Designing a helical minibinder for a calmodulin-like protein

How do you grip a protein whose surface mixes greasy, methionine-rich hollows with many acidic side chains? Nonpolar groups have to fit the hollows, and any polar group taken out of water needs a partner to repay the cost. That is the problem posed by neo-calmodulin-like isoform X1 from Lineus longissimus, and the sequence used here may be just one domain of it. All structures below are modeled, so read every effect on binding as a prediction and not a measurement.

Target sequence: MAHQQQDKNDCMTEEEELEYREAFALFDKDGDGTITTCELGTVMRSLGQSPTEEELKDMVNEVDKDGNGTIEFNEFIHMMKKKHQNCDKEEEIREAFNLFDKDGNGYISATELRNLMTSLGEKLTDDEVDEMIREADIDGDGQVNYDEFLRMMCK

Starting binder, 85 residues in three helices: SKKKLKKKVKNLVPFHTAVRVVIMLKKNSYWEPIVVIYEARRFARRLLAEAAADDDDEDEEEVEEVIEEATETARRMIKAALAAQ

Predicted complex (target, then binder):
């Protein structure tokens, strides 16, 4: 009788695979199926970071199980799945929600959302912030509670 | 249908990404900005897939535009957040 291994993340839909392939393609510019420290460094700098060569090697070593100094697609998927498991880290999502729920009333504050978006360089009108909240608001009361917030974050 | 889809993506993707950036800053890992980019693209793609069940093979070019806009928005937010550190 064959037993399925308990490495969890083995069932991947075609849609999920496409998502990972697109992310991997951001790094693998020459299409050879691997990510080097050089390619990783280029992308990290495009995201505003300035990793040292040692830091880049540490990132690669974190995922490079065969020790060849590059990241292959399956290693990339494994690392991304480990970092992506937000539903296993509901505590982090709850802490983020609490940043928006300053009054403790169980709903996201439009003022706090606007302040965050502005701090991230997105200058939104009041109507645009209200529409963000309204789009996440499934029951139509004009506010986003924790369950709606969690459902959005865990998609 | 397309107007509703565009409004949904325009509103939810930046909201989702902003929250991911907040989470990223708490972790302070070099991998987290890459996770934010992946999550932004994934979320946008899934929203588009939910809306496109009915009719839109012809919308491949528009889908790619939406995904690239999500990517650029996430990139701007990540840069702004890290510069404020």
């Amino acid at each position: 009788m064959a037993h399925q291994q308990q490495d969890k993340n083995d069932c991947m839909t075609e849609e999920e695979e496409l998502e990972y392939r697109e992310a991997f393609a951001l790094f693998d510019k020459d299409g050879d199926g691997t990510i080097t420290t050089c390619e990783l460094g280029t992308v990290m700098r495009s995201l505003g970071q300035s990793p040292t060569e040692e830091e880049l090697k540490d990132m690669v070593n974190e995922v490079d199980k065969d020790g060849n100094g590059t990241i292959e697609f399956n290693e990339f998927i494994h690392m991304m799945k480990k970092k992506h498991q937000n539903c296993d880290k509901e505590e982090e999502i709850r802490e983020a929600f609490n940043l928006f729920d300053k009054d403790g009333n169980g709903y996201i504050s439009a003022t706090e959302l606007r302040n965050l978006m502005t701090s991230l360089g997105e200058k939104l009108t009041d109507d645009e912030v209200d529409e963000m909240i309204r789009e996440a608001d499934i029951d139509g009361d004009g506010q986003v509670n924790y369950d709606e917030f969690l459902r959005m974050m865990c998609k | 249908s397309k107007k509703k889809l565009k409004k949904k993506v325009k509103n939810l993707v930046p909201f989702h990404t902003a929250v991911r950036v907040v989470i990223m800053l708490k972790k302070n890992s070099y991998w987290e900005p890459i996770v934010v980019i992946y999550e932004a693209r994934r979320f946008a793609r899934r929203l588009l897939a939910e809306a496109a069940a009915d009719d839109d093979d012809e919308d491949e070019e528009e889908v790619e535009e939406v995904i690239e806009e999500a990517t650029e928005t996430a990139r701007r937010m990540i840069k702004a957040a890290l510069a404020a550190q």

A script picks the substitutions, all of them in the binder. Each mutant is made from, and compared with, the best design so far, which I call the parent sequence.

1. Phe15Tyr, Glu39Gln and Arg76Met together score far below the parent sequence. Phe15, in helix 1, sits among the target's Leu113, Ala136, Phe149 and Met152. Tyrosine keeps most of these neighbors, trading Ala136 for Met132, but brings a hydroxyl into an oily pocket. Gln39 preserves a hydrogen bond to target His84, while Met76 gives up a salt bridge to target Glu122. The hydroxyl and the lost charge pair are both plausible costs, and this mutant cannot separate them.

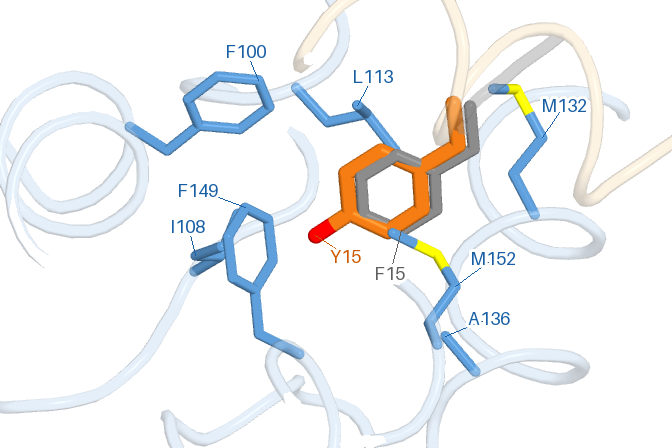
Phe15Tyr among target Phe100, Leu113, Phe149 and Met152, with the old side chain gray, the new one orange and target residues blue. Only one of the repeated predictions is pictured each time, with dashes for its possible hydrogen bonds; some don't hold up in repeat predictions, and the text doesn't count them.

2. With Ala18Met, Val21Leu and Glu39His, predicted binding is far weaker. In the parent sequence, Ala18 and Val21 of helix 1 lie against target Leu116 and Leu120, respectively, and Glu39 hydrogen-bonds to target His84. The mutant cannot be placed on the target reliably, so there are no new contacts to read. Two larger side chains may crowd a close-fitting surface, but His39 could also be responsible.

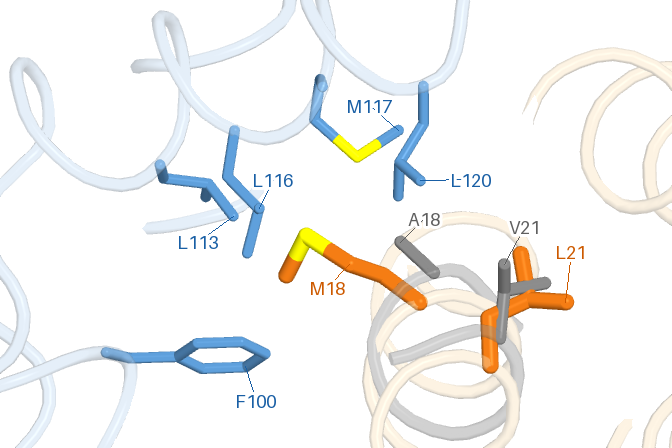
Ala18Met and Val21Leu beside target Leu113, Leu116, Met117 and Leu120.

3. The combination of Pro14Gln, Tyr30Lys and Arg75Lys is predicted to be neutral. Gln14 keeps the contact with target Met132 and adds a hydrogen bond to target Glu122. In helix 2, Tyr30 covers the target's Met44, Gln49, Pro51, Glu55 and Met59; lysine reaches only the last two, though it forms a salt bridge with Glu55. Lys75 exchanges a hydrogen bond to target Ser46 for contact with target Leu47. Gains and losses may be cancelling.

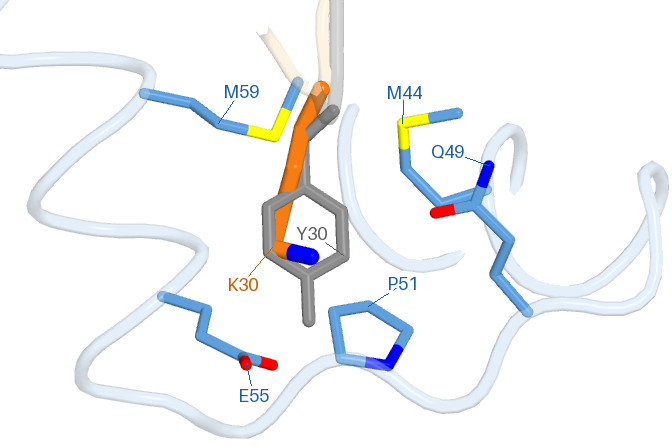
Tyr30Lys with target Met44, Gln49, Pro51, Glu55 and Met59.

4. Pro14Lys alone is superior by the score. Like proline, the lysine touches target Met132, but it also forms a salt bridge with target Glu122. Lysine suits such an edge, with a hydrocarbon stem for the methionine and a charged tip for the acid, and removing proline may also steady helix 1. Nearby, binder Lys7 gains a salt bridge to target Glu131, while binder Asn11 loses contact with Glu131 and Met132. Lys14 is carried forward.

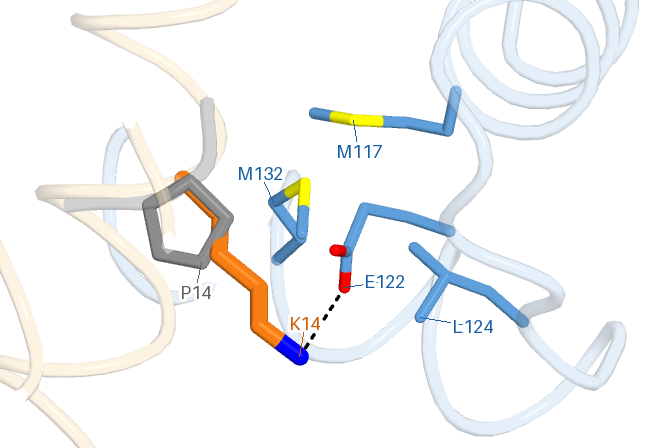
Pro14Lys near target Met117, Glu122, Leu124 and Met132.

5. The mutant carrying Tyr30Glu, Glu64Asp and Ala80Gly ranks lower than the new parent sequence. Glu30 loses the target's Met44 and Gln49, and puts a negative charge beside target Glu55, where tyrosine made a hydrogen bond. In helix 3, Gly80 only grazes target Leu120, which alanine rested against, and glycine tends to loosen helices. Asp64 removes a close approach of like charges at target Glu22, but any relief is apparently outweighed.

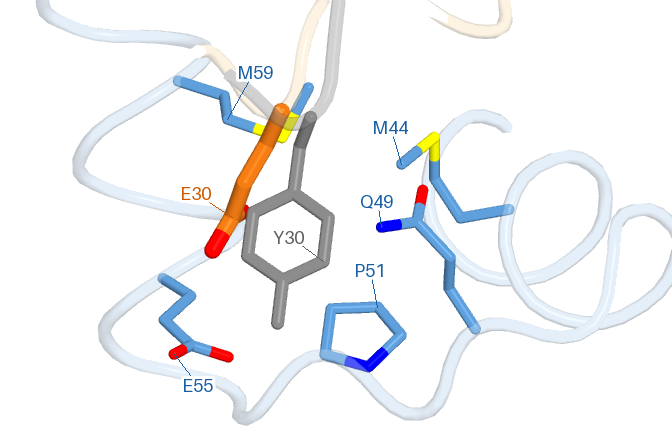
Tyr30Glu with target Met44, Gln49, Pro51, Glu55 and Met59.

6. Val19Thr, Pro33Asp and Val35Tyr are predicted to be beneficial as a set. Threonine, similar in shape to valine, keeps the contacts with target Phe100, Phe149 and Met153. In helix 2, Pro33 only brushes the target, whereas Asp33 meets target Met44 and hydrogen-bonds to target Gln49. Tyr35 shifts from the target's Met80 and Lys83 to Lys83 and His84, while binder Glu39 loses its hydrogen bond to that histidine. The new bond at position 33 is an appealing explanation, but no substitution is isolated. All three join the parent sequence.

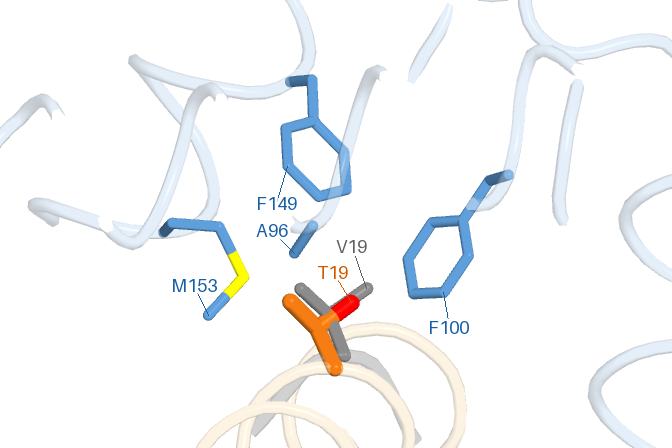
Val19Thr among target Ala96, Phe100, Phe149 and Met153.

7. Asn11Arg, Ala49Arg and Arg75Ile leave the ranking about where it is. Arg11 turns a hydrogen bond with target Glu135 into a salt bridge and reaches target Glu131, but binder Lys7 loses its own bridge to Glu131, so one charge pair may simply replace another. Arg49 makes fuller contact with target Glu15, and Ile75 lies against target Leu47 as the arginine does.

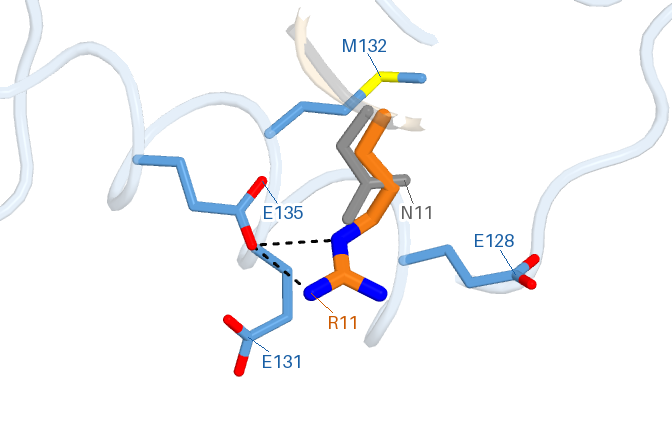
Asn11Arg near target Glu128, Glu131, Met132 and Glu135.

8. Glu32Asp, Ile78Met and Ala81Tyr give a mutant that is inferior by the score. Asp32 retains the salt bridge to target Lys83, Met78 still touches target Leu47, and Tyr81 makes more contact with target Leu120 than alanine does. These local contacts do not explain the decline. Elsewhere, binder Phe15 and Val22 lose target Met117 and Phe100, respectively, and binder Arg41 loses its bridge to target Glu19. Other contacts appear, so the binder may be seated a little differently.

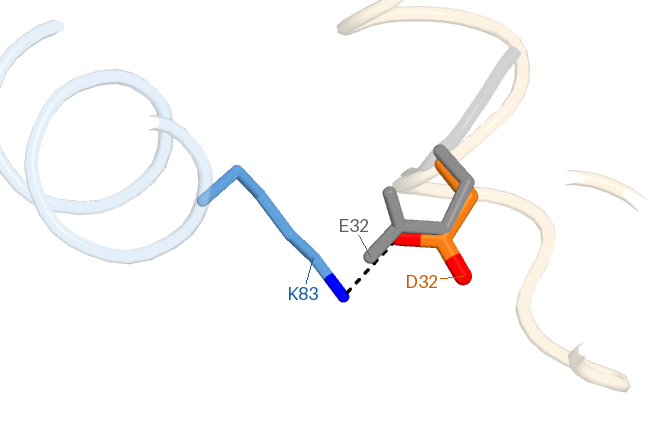
Glu32Asp beside target Lys83.

9. Asp33Gln, Arg41Tyr and Ile78Val are jointly predicted to be deleterious. Arg41, in helix 2, forms salt bridges with both Glu19 and Glu22 of the target. Tyrosine offers hydrogen bonds to Glu22 and the Glu19 backbone, and touches target Ala23 and Leu26, but has no charge to offer this acidic patch. Gln33 stays in place yet loses the hydrogen bond to target Gln49, and Val78 keeps target Leu47. The lost polar interactions are the likeliest cost, though their shares are unknown.

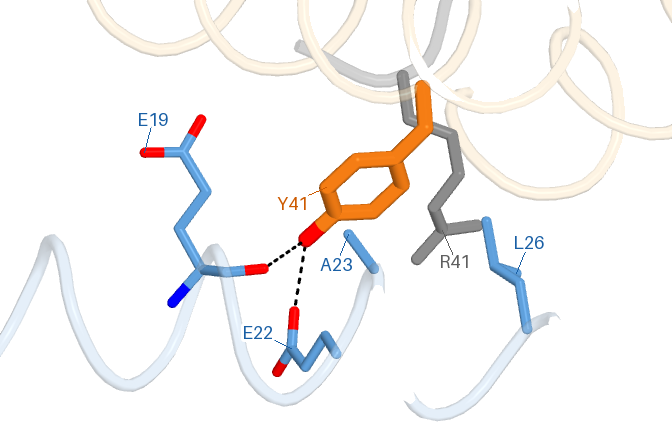
Arg41Tyr with target Glu19, Glu22, Ala23 and Leu26.

10. Asp54Glu scores level with the parent sequence. The position is in a binder loop, and neither acid makes lasting contact with the target. An extra methylene that preserves the charge would be expected to matter little here.

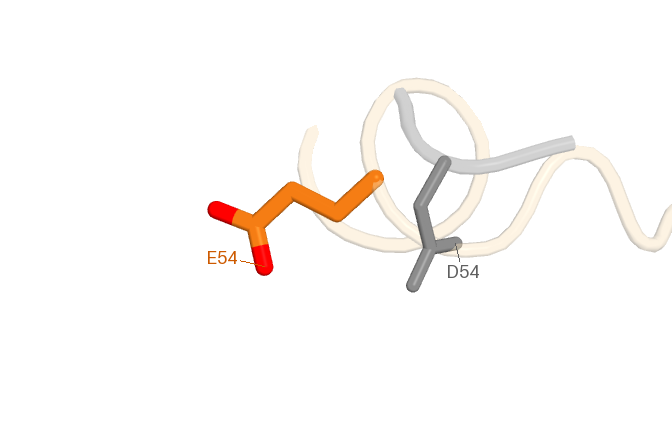
Asp54Glu, with no target residue close enough to be drawn.

11. For Tyr30Gln on its own, predicted binding is weaker. Glutamine still reaches target Met44 and Met59 and hydrogen-bonds to target Gln49, but it loses Pro51 and the bond to Glu55. Neighboring binder Asp33 also loses its contacts with Met44 and Gln49. A slim, flexible amide probably cannot cover this patch as a flat ring does.

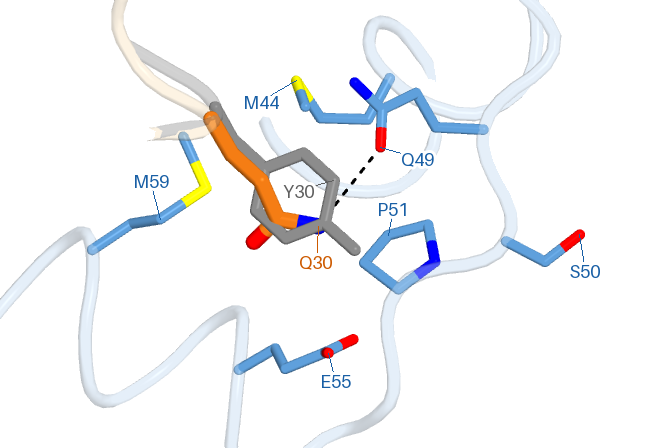
Tyr30Gln with target Met44, Gln49, Pro51, Glu55 and Met59.

12. Lys79Arg, in helix 3, is predicted to be neutral. Both side chains lie against target Leu47, and arginine adds a hydrogen bond to the backbone of target Ser46. Binder Ile37 meanwhile loses contact with that leucine. The loss may offset the gain, or the new bond may be worth little more than the bonds to water it replaces.

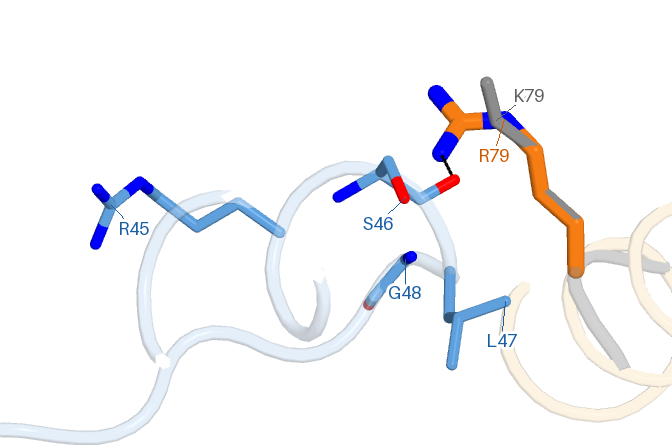
Lys79Arg beside target Arg45, Ser46, Leu47 and Gly48.

13. A mutant with Val22Ile, Arg46Val and Lys79Arg ranks alongside the parent sequence. Ile22 keeps target Phe100 and extends to target Leu116, suggesting room for one more carbon. Position 46 is only marginally in touch with target Lys155 as either residue, and Arg79 repeats its bond to the target's Ser46 backbone. The added contacts bring no clear net benefit.

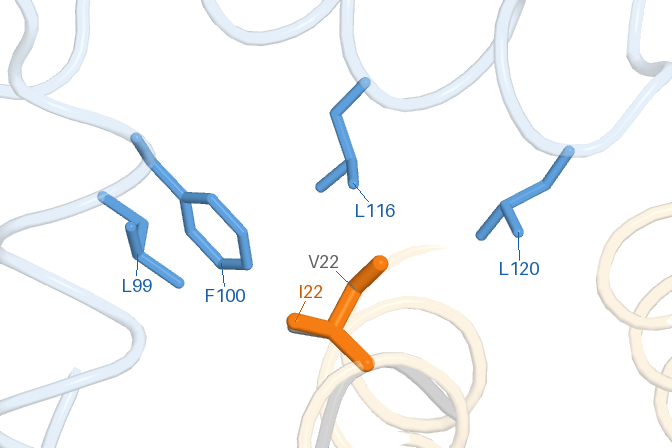
Val22Ile among target Leu99, Phe100, Leu116 and Leu120.

14. Tyr30Arg scores below the parent sequence. Arginine touches target Met44 and Met59, hydrogen-bonds to Gln49 and forms a salt bridge with Glu55, but loses Pro51. Binder Arg41 and Arg45 also lose their bridges to target Glu19, while binder Arg46 gains one. Matching the charge of Glu55 seems not to replace the ring's broad coverage. Lysine here came out neutral in mutant 3, but its companion substitutions may have masked a cost.

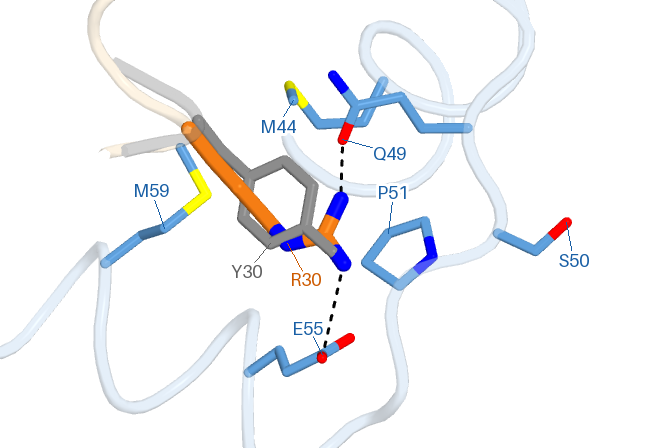
Tyr30Arg with target Met44, Gln49, Pro51, Glu55 and Met59.

15. Asn11Arg, Lys26Gln and Glu32Asp are neither superior nor inferior by the score. Arg11 again bridges to target Glu135 while binder Lys7 lets go of target Glu131. Gln26 gives up only a glancing contact with target Leu99, and Asp32 keeps the bridge to target Lys83. Its tolerance here hints that the decline in mutant 8 comes from Met78 or Tyr81.

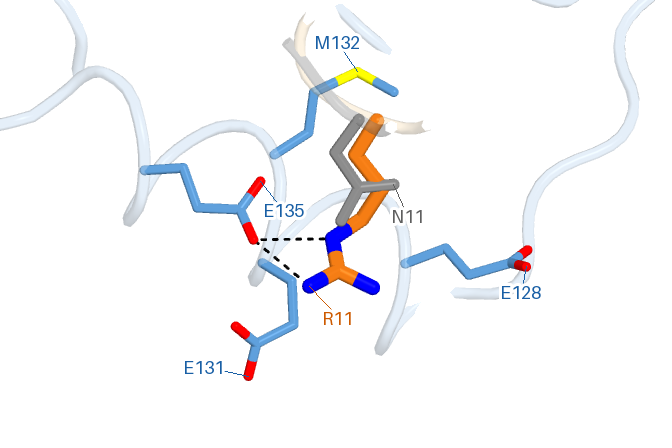
Asn11Arg alongside target Glu128, Glu131, Met132 and Glu135.

16. With Arg20Ser, predicted binding is essentially unchanged. Arg20, in helix 1, lies against target Met153 and hydrogen-bonds to its backbone, whereas serine hardly reaches it. Binder His16 takes over that backbone bond, which may explain the tolerance. Binder Glu32 also trades its salt bridge with target Lys83 for a hydrogen bond to target His84.

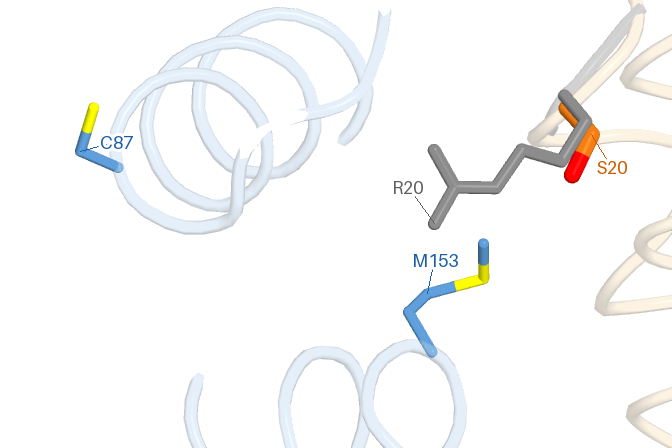
Arg20Ser near target Cys87 and Met153.

The best design overall is mutant 6, which carries Pro14Lys, Val19Thr, Pro33Asp and Val35Tyr. It ranks far higher than the starting binder, and its interface is modeled with confidence.

Final sequence: SKKKLKKKVKNLVKFHTATRVVIMLKKNSYWEDIYVIYEARRFARRLLAEAAADDDDEDEEEVEEVIEEATETARRMIKAALAAQ

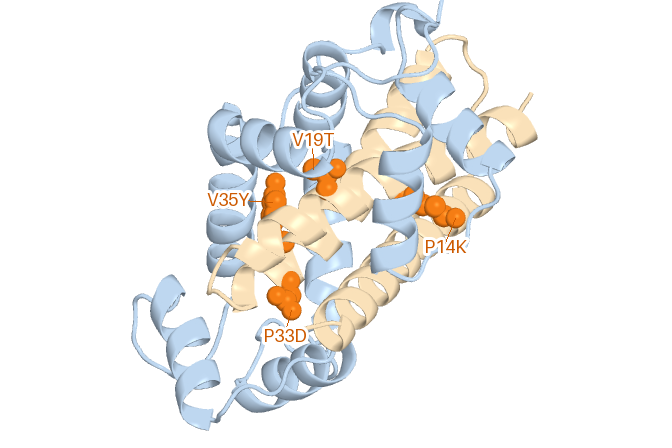
The final complex, with the target pale blue, the binder pale orange and side chains that differ from the start as orange spheres.

So what does this target want? The predictions favor two largely nonpolar anchoring faces. On binder helix 1, Phe15 fills the pocket around target Leu113, Phe149 and Met152, with compact side chains at 18, 19 and 22. On helix 2, Tyr30 spans the target's Met44, Pro51 and Met59 while bonding to Glu55, and single substitutions support it directly. Binder Trp31, Ile34 and Tyr38 gather around target Met80, though their importance is inferred from contacts alone.

Around these anchors, the predictions favor matched polar partners: binder Lys14 and Arg76 for target Glu122, binder Arg41 and Arg45 for target Glu19 and Glu22, and binder Asp33 for target Gln49. Of these, only Lys14 is shown to help by itself. Binder positions 20, 54 and 79 tolerate the changes tried.

The models argue against replacing the ring at binder position 30. More tentatively, since the evidence comes from combined substitutions, avoid a hydroxyl at 15, extra bulk at 18 and 21, and loss of positive charge at 41 or 76.